# Reading the interface of a minibinder against Rrp5

The binder covered a largely helical surface of rRNA biogenesis protein Rrp5 from Bacillota (the sequence may be a single domain), where leucines, isoleucines and alanines were bordered by charged residues. Every structure and outcome here came from a computer model's assessment of the interface, and none was measured.

Target: MTPNKAQQIGNDLSCLAASIAEIAEEIKSLYDFDHDNDEASDEPESVKEEPTSEPTKPQTPTLEEVRGLLADKASSGFREAVQSLIKKHGANRLSDIDPAEYAVLITEVRALK

Starting binder, 88 residues in three helices: SIIDYLRVPIAELEALISILKNPPPPRARRLANKAAFMFEQDIADIEDEINEYLAEEAKAGGDPYELREIERLLNELKAALAEYEKLV

Structure prediction before any mutation:
């Protein structure tokens, strides 16, 4: 591969910018949703009361479950411990961790108190 | 140029920060928290790429003014992320 490192970095920066813009648009729509549709806040699809059998999780948690938990732990003051656990699993970022390690990672993150 | 590319996510993140100065409703807040984790991971990865690029260009005699400006903008992006993380 020709060392177009500058172009690769430019592509990654453009992708980051697009991700930020997309999140910004979604966040703005959520302001409009709650502001414009008060009655739509009533349990629209019993999603609130659907305790999606979280007790019987697969042996391999989904990436979304791991990210939600890690974000919750980071927000609860365990940000550095979460990052250390990611590095312990051989990665600087959660997305670089092998899915086979998610169950162990979740156990370790949940043990943070 | 990398300089031009760096300005775009900085501007986008600053715009998102401005939106979030109005307290977000619960669904928006949960999304913003997830996004903060995502942005932090992406920026850390890009920082590693840029630092390797800067080191290689410095050894190859690259323009020091350009390399210093890239580093300054990378630090500006990291500062914007830090500001965003304070809002979420």
């Amino acid at each position: 591969m020709t060392p177009n490192k500058a172009q690769q970095i430019g592509n990654d920066l453009s992708c980051l910018a697009a991700s930020i813009a997309e999140i910004a648009e979604e966040i703005k729509s959520l302001y409009d949703f709650d502001h414009d549709n008060d009655e739509a806040s009533d349990e629209p699809e019993s999603v609130k009361e659907e305790p999606t059998s979280e007790p019987t999780k697969p042996q391999t948690p989904t990436l979304e479950e791991v990210r939600g938990l890690l974000a919750d732990k980071a927000s609860s003051g365990f940000r550095e411990a979460v990052q250390s656990l990611i590095k312990k699993h051989g990665a600087n970022r959660l997305s670089d961790i092998d899915p086979a390690e998610y169950a162990v990672l979740i156990t370790e993150v949940r043990a943070l108190k | 140029s990398i300089i031009d590319y760096l300005r775009v996510p900085i501007a986008e993140l600053e715009a998102l920060i401005s939106i979030l100065k109005n307290p977000p409703p619960p669904r928006a807040r949960r999304l913003a928290n997830k996004a903060a984790f995502m942005f932090e991971q992406d920026i850390a990865d890009i920082e590693d790429e840029i630092n390797e690029y800067l080191a290689e260009e410095a050894k190859a005699g690259g323009d020091p003014y350009e390399l210093r400006e890239i580093e300054r903008l990378l630090n500006e992006l990291k500062a914007a992320l830090a500001e965003y993380e304070k809002l979420v």

The binder's first two helices lay along the target from K5 to D34, and its F37 reached across to target L70 and L94. A script chose the replacements, making each variant from the best design so far, called the template. Replacements always refer to the binder.

## 1. A35L and D45Q

This variant ranked worse than the starting design. In helix 2, L35 met target I23 as alanine had, but binder L31 lost that same partner, so the bulkier leucine may have crowded its neighbour. Q45 added a contact with target R79.

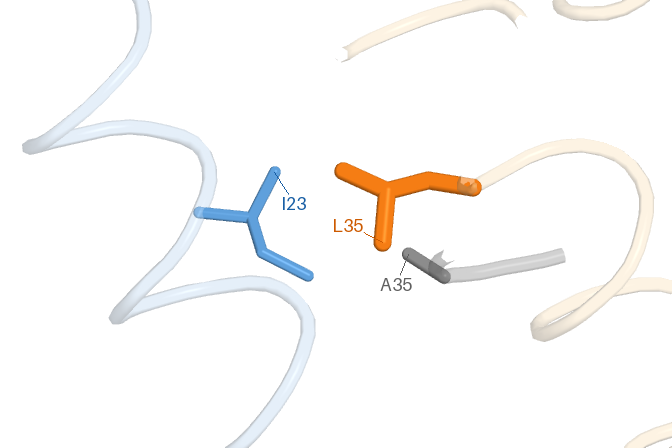
A35L beside target I23, with the old side chain gray, the new one orange and target residues blue. Throughout, dashed lines are the polar contacts of just the one model drawn; the text follows the consensus of the predictions, so the two can differ.

## 2. L20V and E56L

The prediction hardly moved, and the template stayed. Valine kept leucine's contact with target I27, suggesting that a smaller hydrophobic group sufficed at this spot in helix 1. L56 rested against target K5, which glutamate had only grazed.

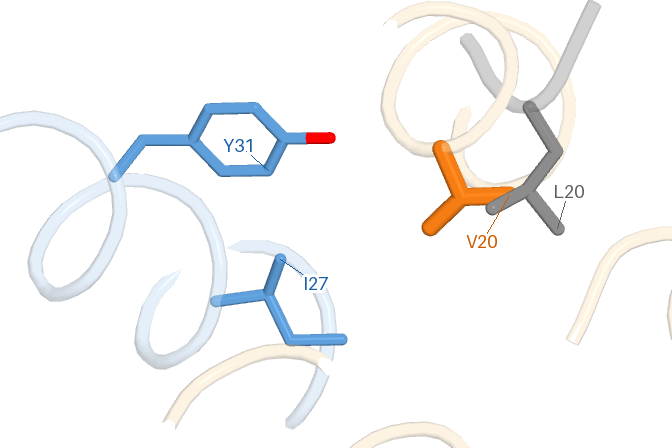
L20V with target I27 and Y31.

## 3. V8Q and P9V

These helix 1 replacements came out level with the template and were not kept. Q8 still touched target A17, while V9 added target L13 to proline's contacts with L16 and A17. Extra contact alone did not guarantee a predicted gain.

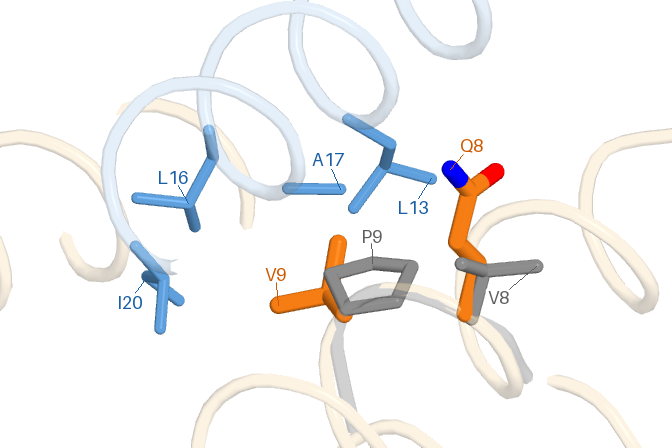
P9V and V8Q with target L13, L16, A17 and I20.

## 4. N22H, P24G and E85Y

The modelled interaction got weaker. In the loop after helix 1, H22 preserved the backbone hydrogen bond to target Y31, but both it and G24 largely gave up their packing against that ring. This plausibly outweighed the new contact between Y85, in helix 3, and target R79.

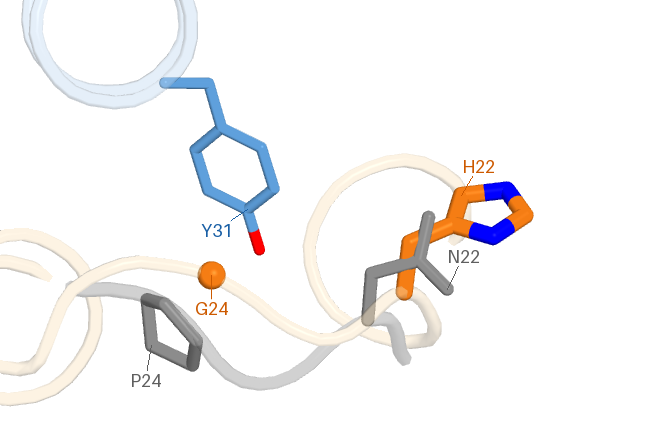
N22H and P24G around target Y31.

## 5. P23K, I43L and E85P

This combination was inferior by the score. L43 only brushed target L16, where isoleucine had fitted closely, while K23 and P85 made marginal contact with the target. Either the altered side-chain branching or a proline disturbing helix 3 could have been responsible.

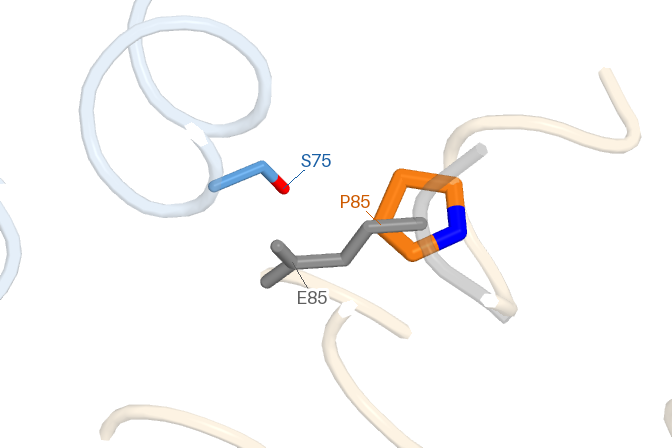
E85P near target S75, with the old binder laid onto the new pose.

## 6. E12Y and D48Q

The variant ranked about the same, leaving the template in place. Y12 kept glutamate's contacts with target A17 and I20 and extended to A21, so there was apparently room for a ring. Q48 lost aspartate's faint touch on target N92.

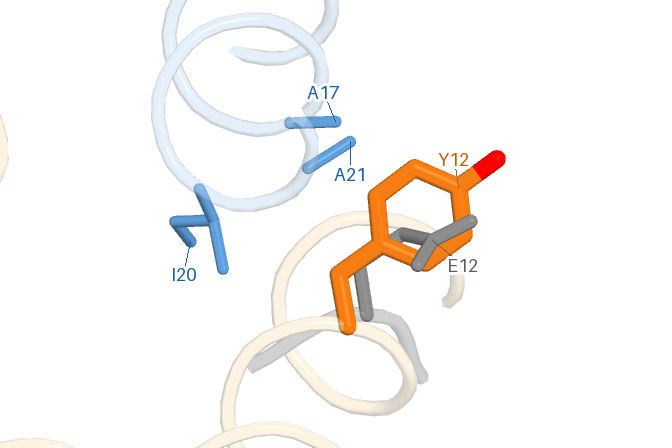
E12Y with target A17, I20 and A21.

## 7. L16R and L31K

The design was predicted to bind far worse. Binder L16 had covered target I20 and A24; arginine left A24 for A17 and A21. Binder L31 had nestled among target I23, E26, I27 and L30; lysine kept only E26, forming a salt bridge. That ion pair was probably poor compensation for putting charges on a hydrophobic surface.

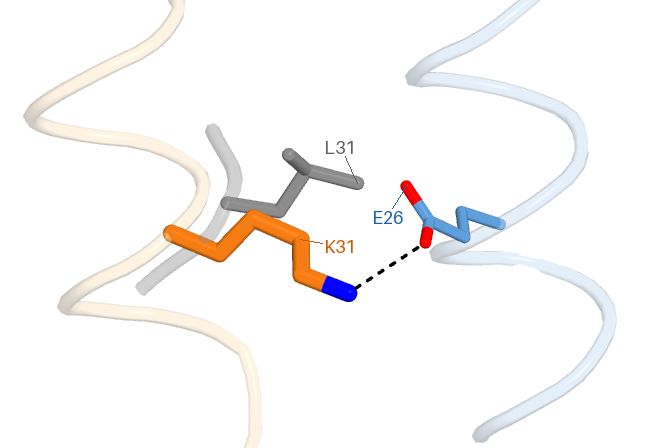
L31K and target E26, with the old binder laid onto the new pose.

## 8. Y5E, E40L and E56D

This variant came out behind in the prediction, although L40 reached target Q83 and D56 formed a salt bridge with target K5. E5 still lay over target G10 and L13, but a carboxylate likely suited that nonpolar patch less well than the tyrosine ring.

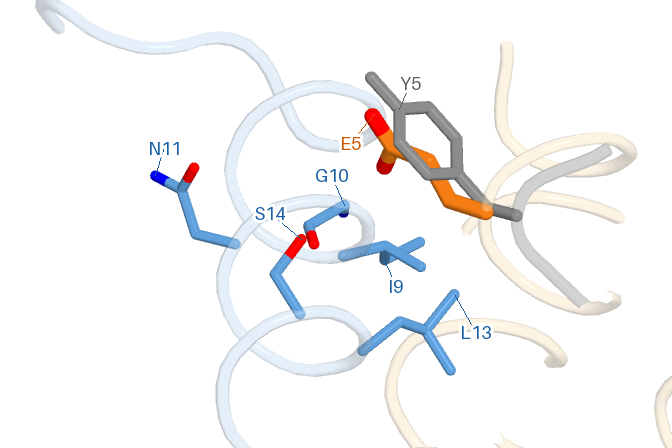
Y5E with target I9, G10, N11, L13 and S14.

## 9. L13S, E40D and E85S

The result was a worse ranking. Binder L13 had leaned on target I20, which the short, polar serine scarcely reached. Positions 40 and 85 had no lasting target contact before or after, making the lost leucine the likeliest cause.

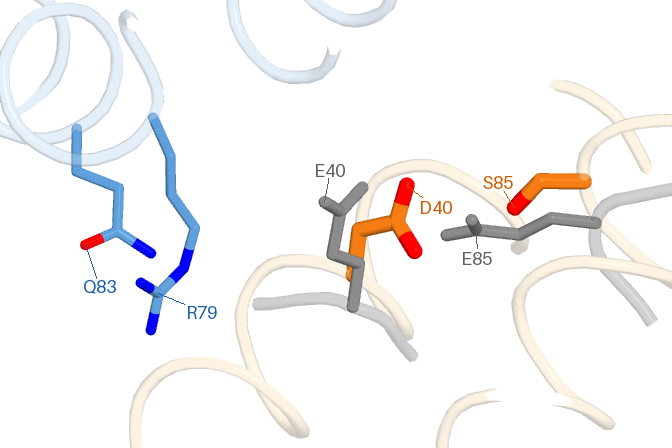
E40D and E85S with target R79 and Q83.

## 10. P9H, L13E and P25G

The modelled interaction became much weaker. H9 widened proline's footprint to include target L13 and I20, but G25 lost the loop's packing against target Y31 and most of it against D34. E13 still met target I20, now placing a charge against it. As with serine, losing hydrophobic character at binder position 13 may have been costly.

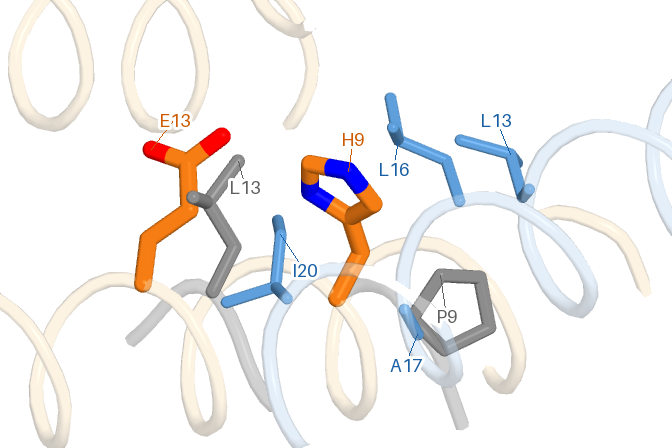
P9H and L13E with target L13, L16, A17 and I20.

## 11. I19L and E40D

Despite being conservative, this pair ranked worse. L19 kept isoleucine's contacts with target K28 and Y31, including the backbone hydrogen bond, and added I27. D40 stayed clear of the target. Binder R27 lost touch with target F33, but so it had in the neutral variant 6, leaving the decline unexplained.

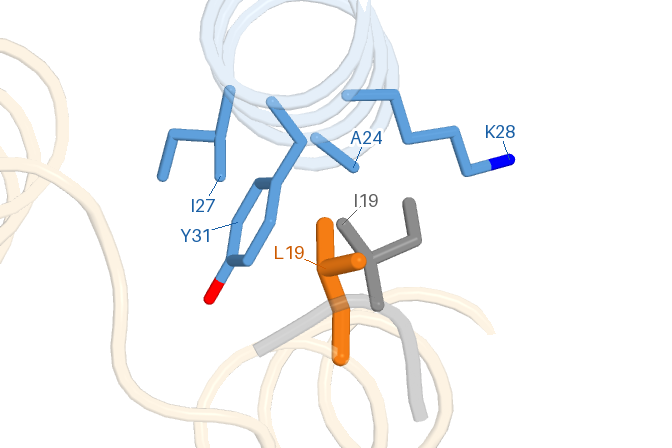
I19L with target A24, I27, K28 and Y31.

## 12. N22R and Y53I

This variant ranked better and became the template. R22 retained both the packing and the backbone hydrogen bond that asparagine had made with target Y31. In helix 2, I53 kept target K5 and I9 but released A6. Elsewhere, binder Q41 gained a hydrogen bond to target Q83. The contacts did not show which replacement helped.

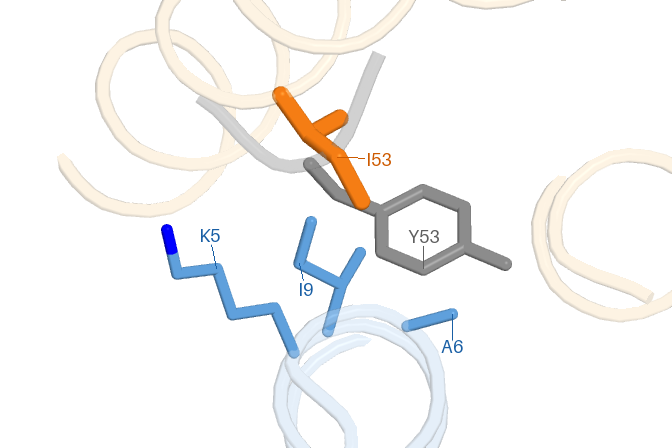
Y53I with target K5, A6 and I9.

## 13. Y5V and L16W

The design fell far behind the new template in the prediction. V5 still touched target G10 and L13, with a smaller side chain. W16 hydrogen-bonded to the backbone of target I20 and spread across I23, A24 and I27, while binder I2 and R22 lost packing at opposite ends of helix 1. Like arginine, tryptophan may have been too large for the leucine's place.

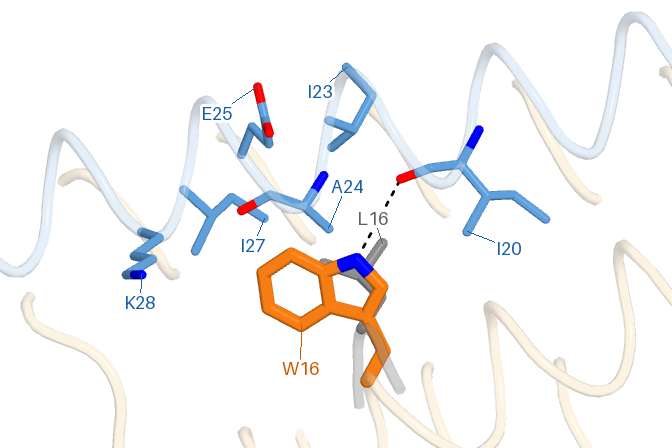
L16W with target I20, I23, A24, E25, I27 and K28.

## 14. E12Q, E40Y and E49L

Predicted binding improved, and all three replacements were carried forward. E49 had sat against target I9 and near the like-charged D12; leucine removed that likely repulsion and added target Q8. E40, which in this template contacted target R93, L94 and S95, gave way to a tyrosine that lay against Q83 and hydrogen-bonded to N92. Q12 kept target I20 but left A17. Removing the clash of charges was an attractive explanation, though no variant isolated it.

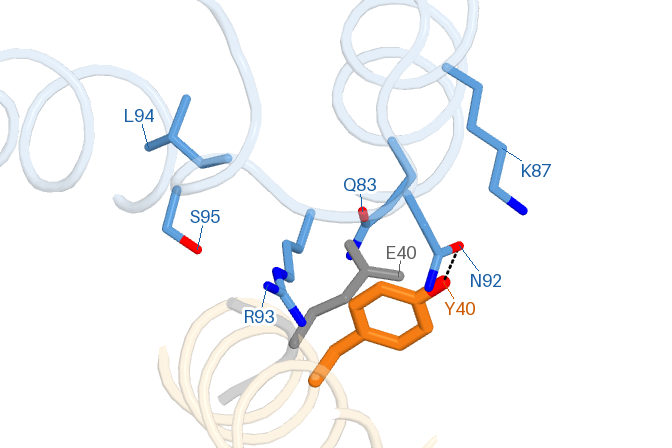
E40Y with target Q83, K87, N92, R93, L94 and S95.

## 15. R27A and A44N

This helix 2 pair was far inferior by the score. A27 still touched target L30, as arginine had. N44, however, lost alanine's packing and backbone hydrogen bond with target R93, and binder A36, M38 and Y40 also lost contacts. A close approach to the target's loop may have required a small residue at position 44.

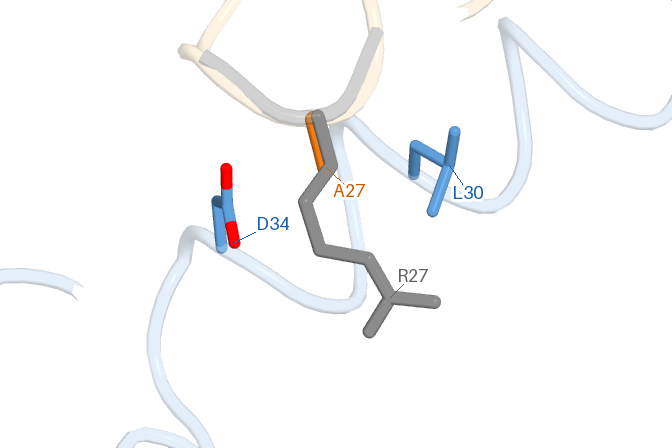
R27A with target L30 and D34, with the old binder laid onto the new pose.

## 16. P9D and L49F

The modelled interaction got stronger, and this variant became the template. D9 kept proline's contacts with target L16 and A17, added L13 and hydrogen-bonded to the backbone of A17. F49 extended leucine's coverage of target Q8 and I9 to K5. The polar bond, the broader aromatic surface or both could have contributed.

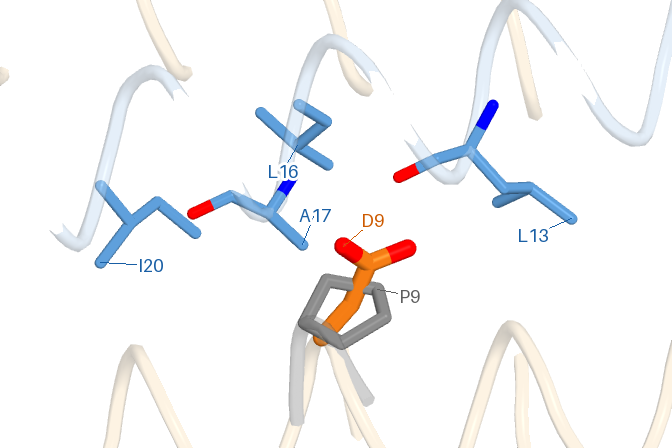
P9D with target L13, L16, A17 and I20.

## 17. L6Q, I50V and E85I

The variant ranked far worse, and the model could not place it on the target with confidence, so no new contacts could be read. In the template, binder L6 had covered target L13, I50 had met target I9, and E85 had made a backbone hydrogen bond with target R79. Making one hydrophobic contact polar while shortening another may have loosened this end of the interface.

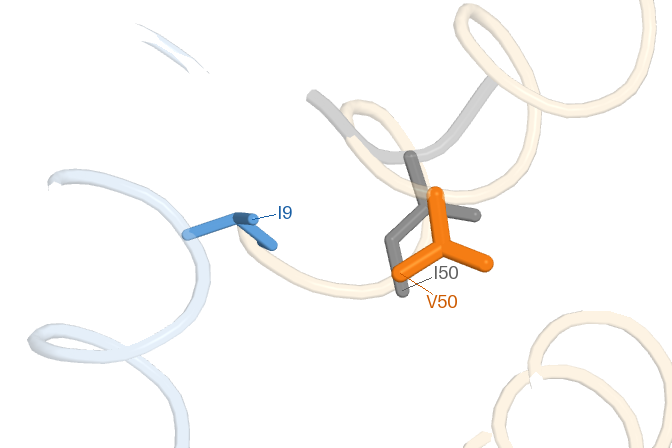
I50V beside target I9, with the variant laid onto the earlier design's pose.

## The resulting design

Variant 16 was the best overall, ranking far better than the start with a confidently predicted interface. It carried P9D, E12Q, N22R, E40Y, E49F and Y53I.

Final binder: SIIDYLRVDIAQLEALISILKRPPPPRARRLANKAAFMFYQDIADIEDFINEILAEEAKAGGDPYELREIERLLNELKAALAEYEKLV

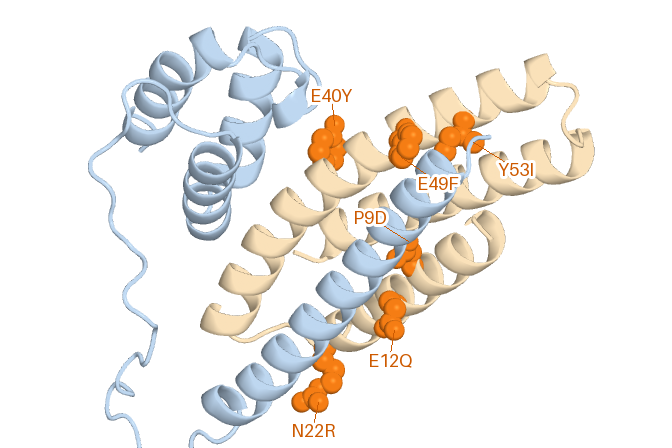
The whole final complex, with the target pale blue, the binder pale orange and side chains that differ from the start as orange spheres.

## What the predictions favored

The predictions favored hydrophobic cover along target I9, L13, L16, I20, I23 and I27, supplied by binder Y5, L6, L16, L31, F39, I43, I46 and I50. Leucine at binder 13 was also preferred, and I19, R22, P24 and P25 surrounded target Y31. Near target I9 and D12, the better designs had an uncharged, hydrophobic residue at binder 49, and they accommodated a hydrogen-bonding aspartate at binder 9.

On the second patch, the best model set binder F37 among target L70, A71, A74, V82 and I86. Binder Y40 hydrogen-bonded to target N92, the small A44 sat against R93, and acidic D42, D45 and D48 paired with target R67 or R93.

Because replacements came in groups, these preferences remained inferences. The predictions argued against polar or charged residues at binder 6, 13, 16 and 31, extra bulk at 16, 35 and 44, and giving up Y5 or the loop prolines at 24 and 25. New salt bridges did not rescue variants that lost hydrophobic side chains.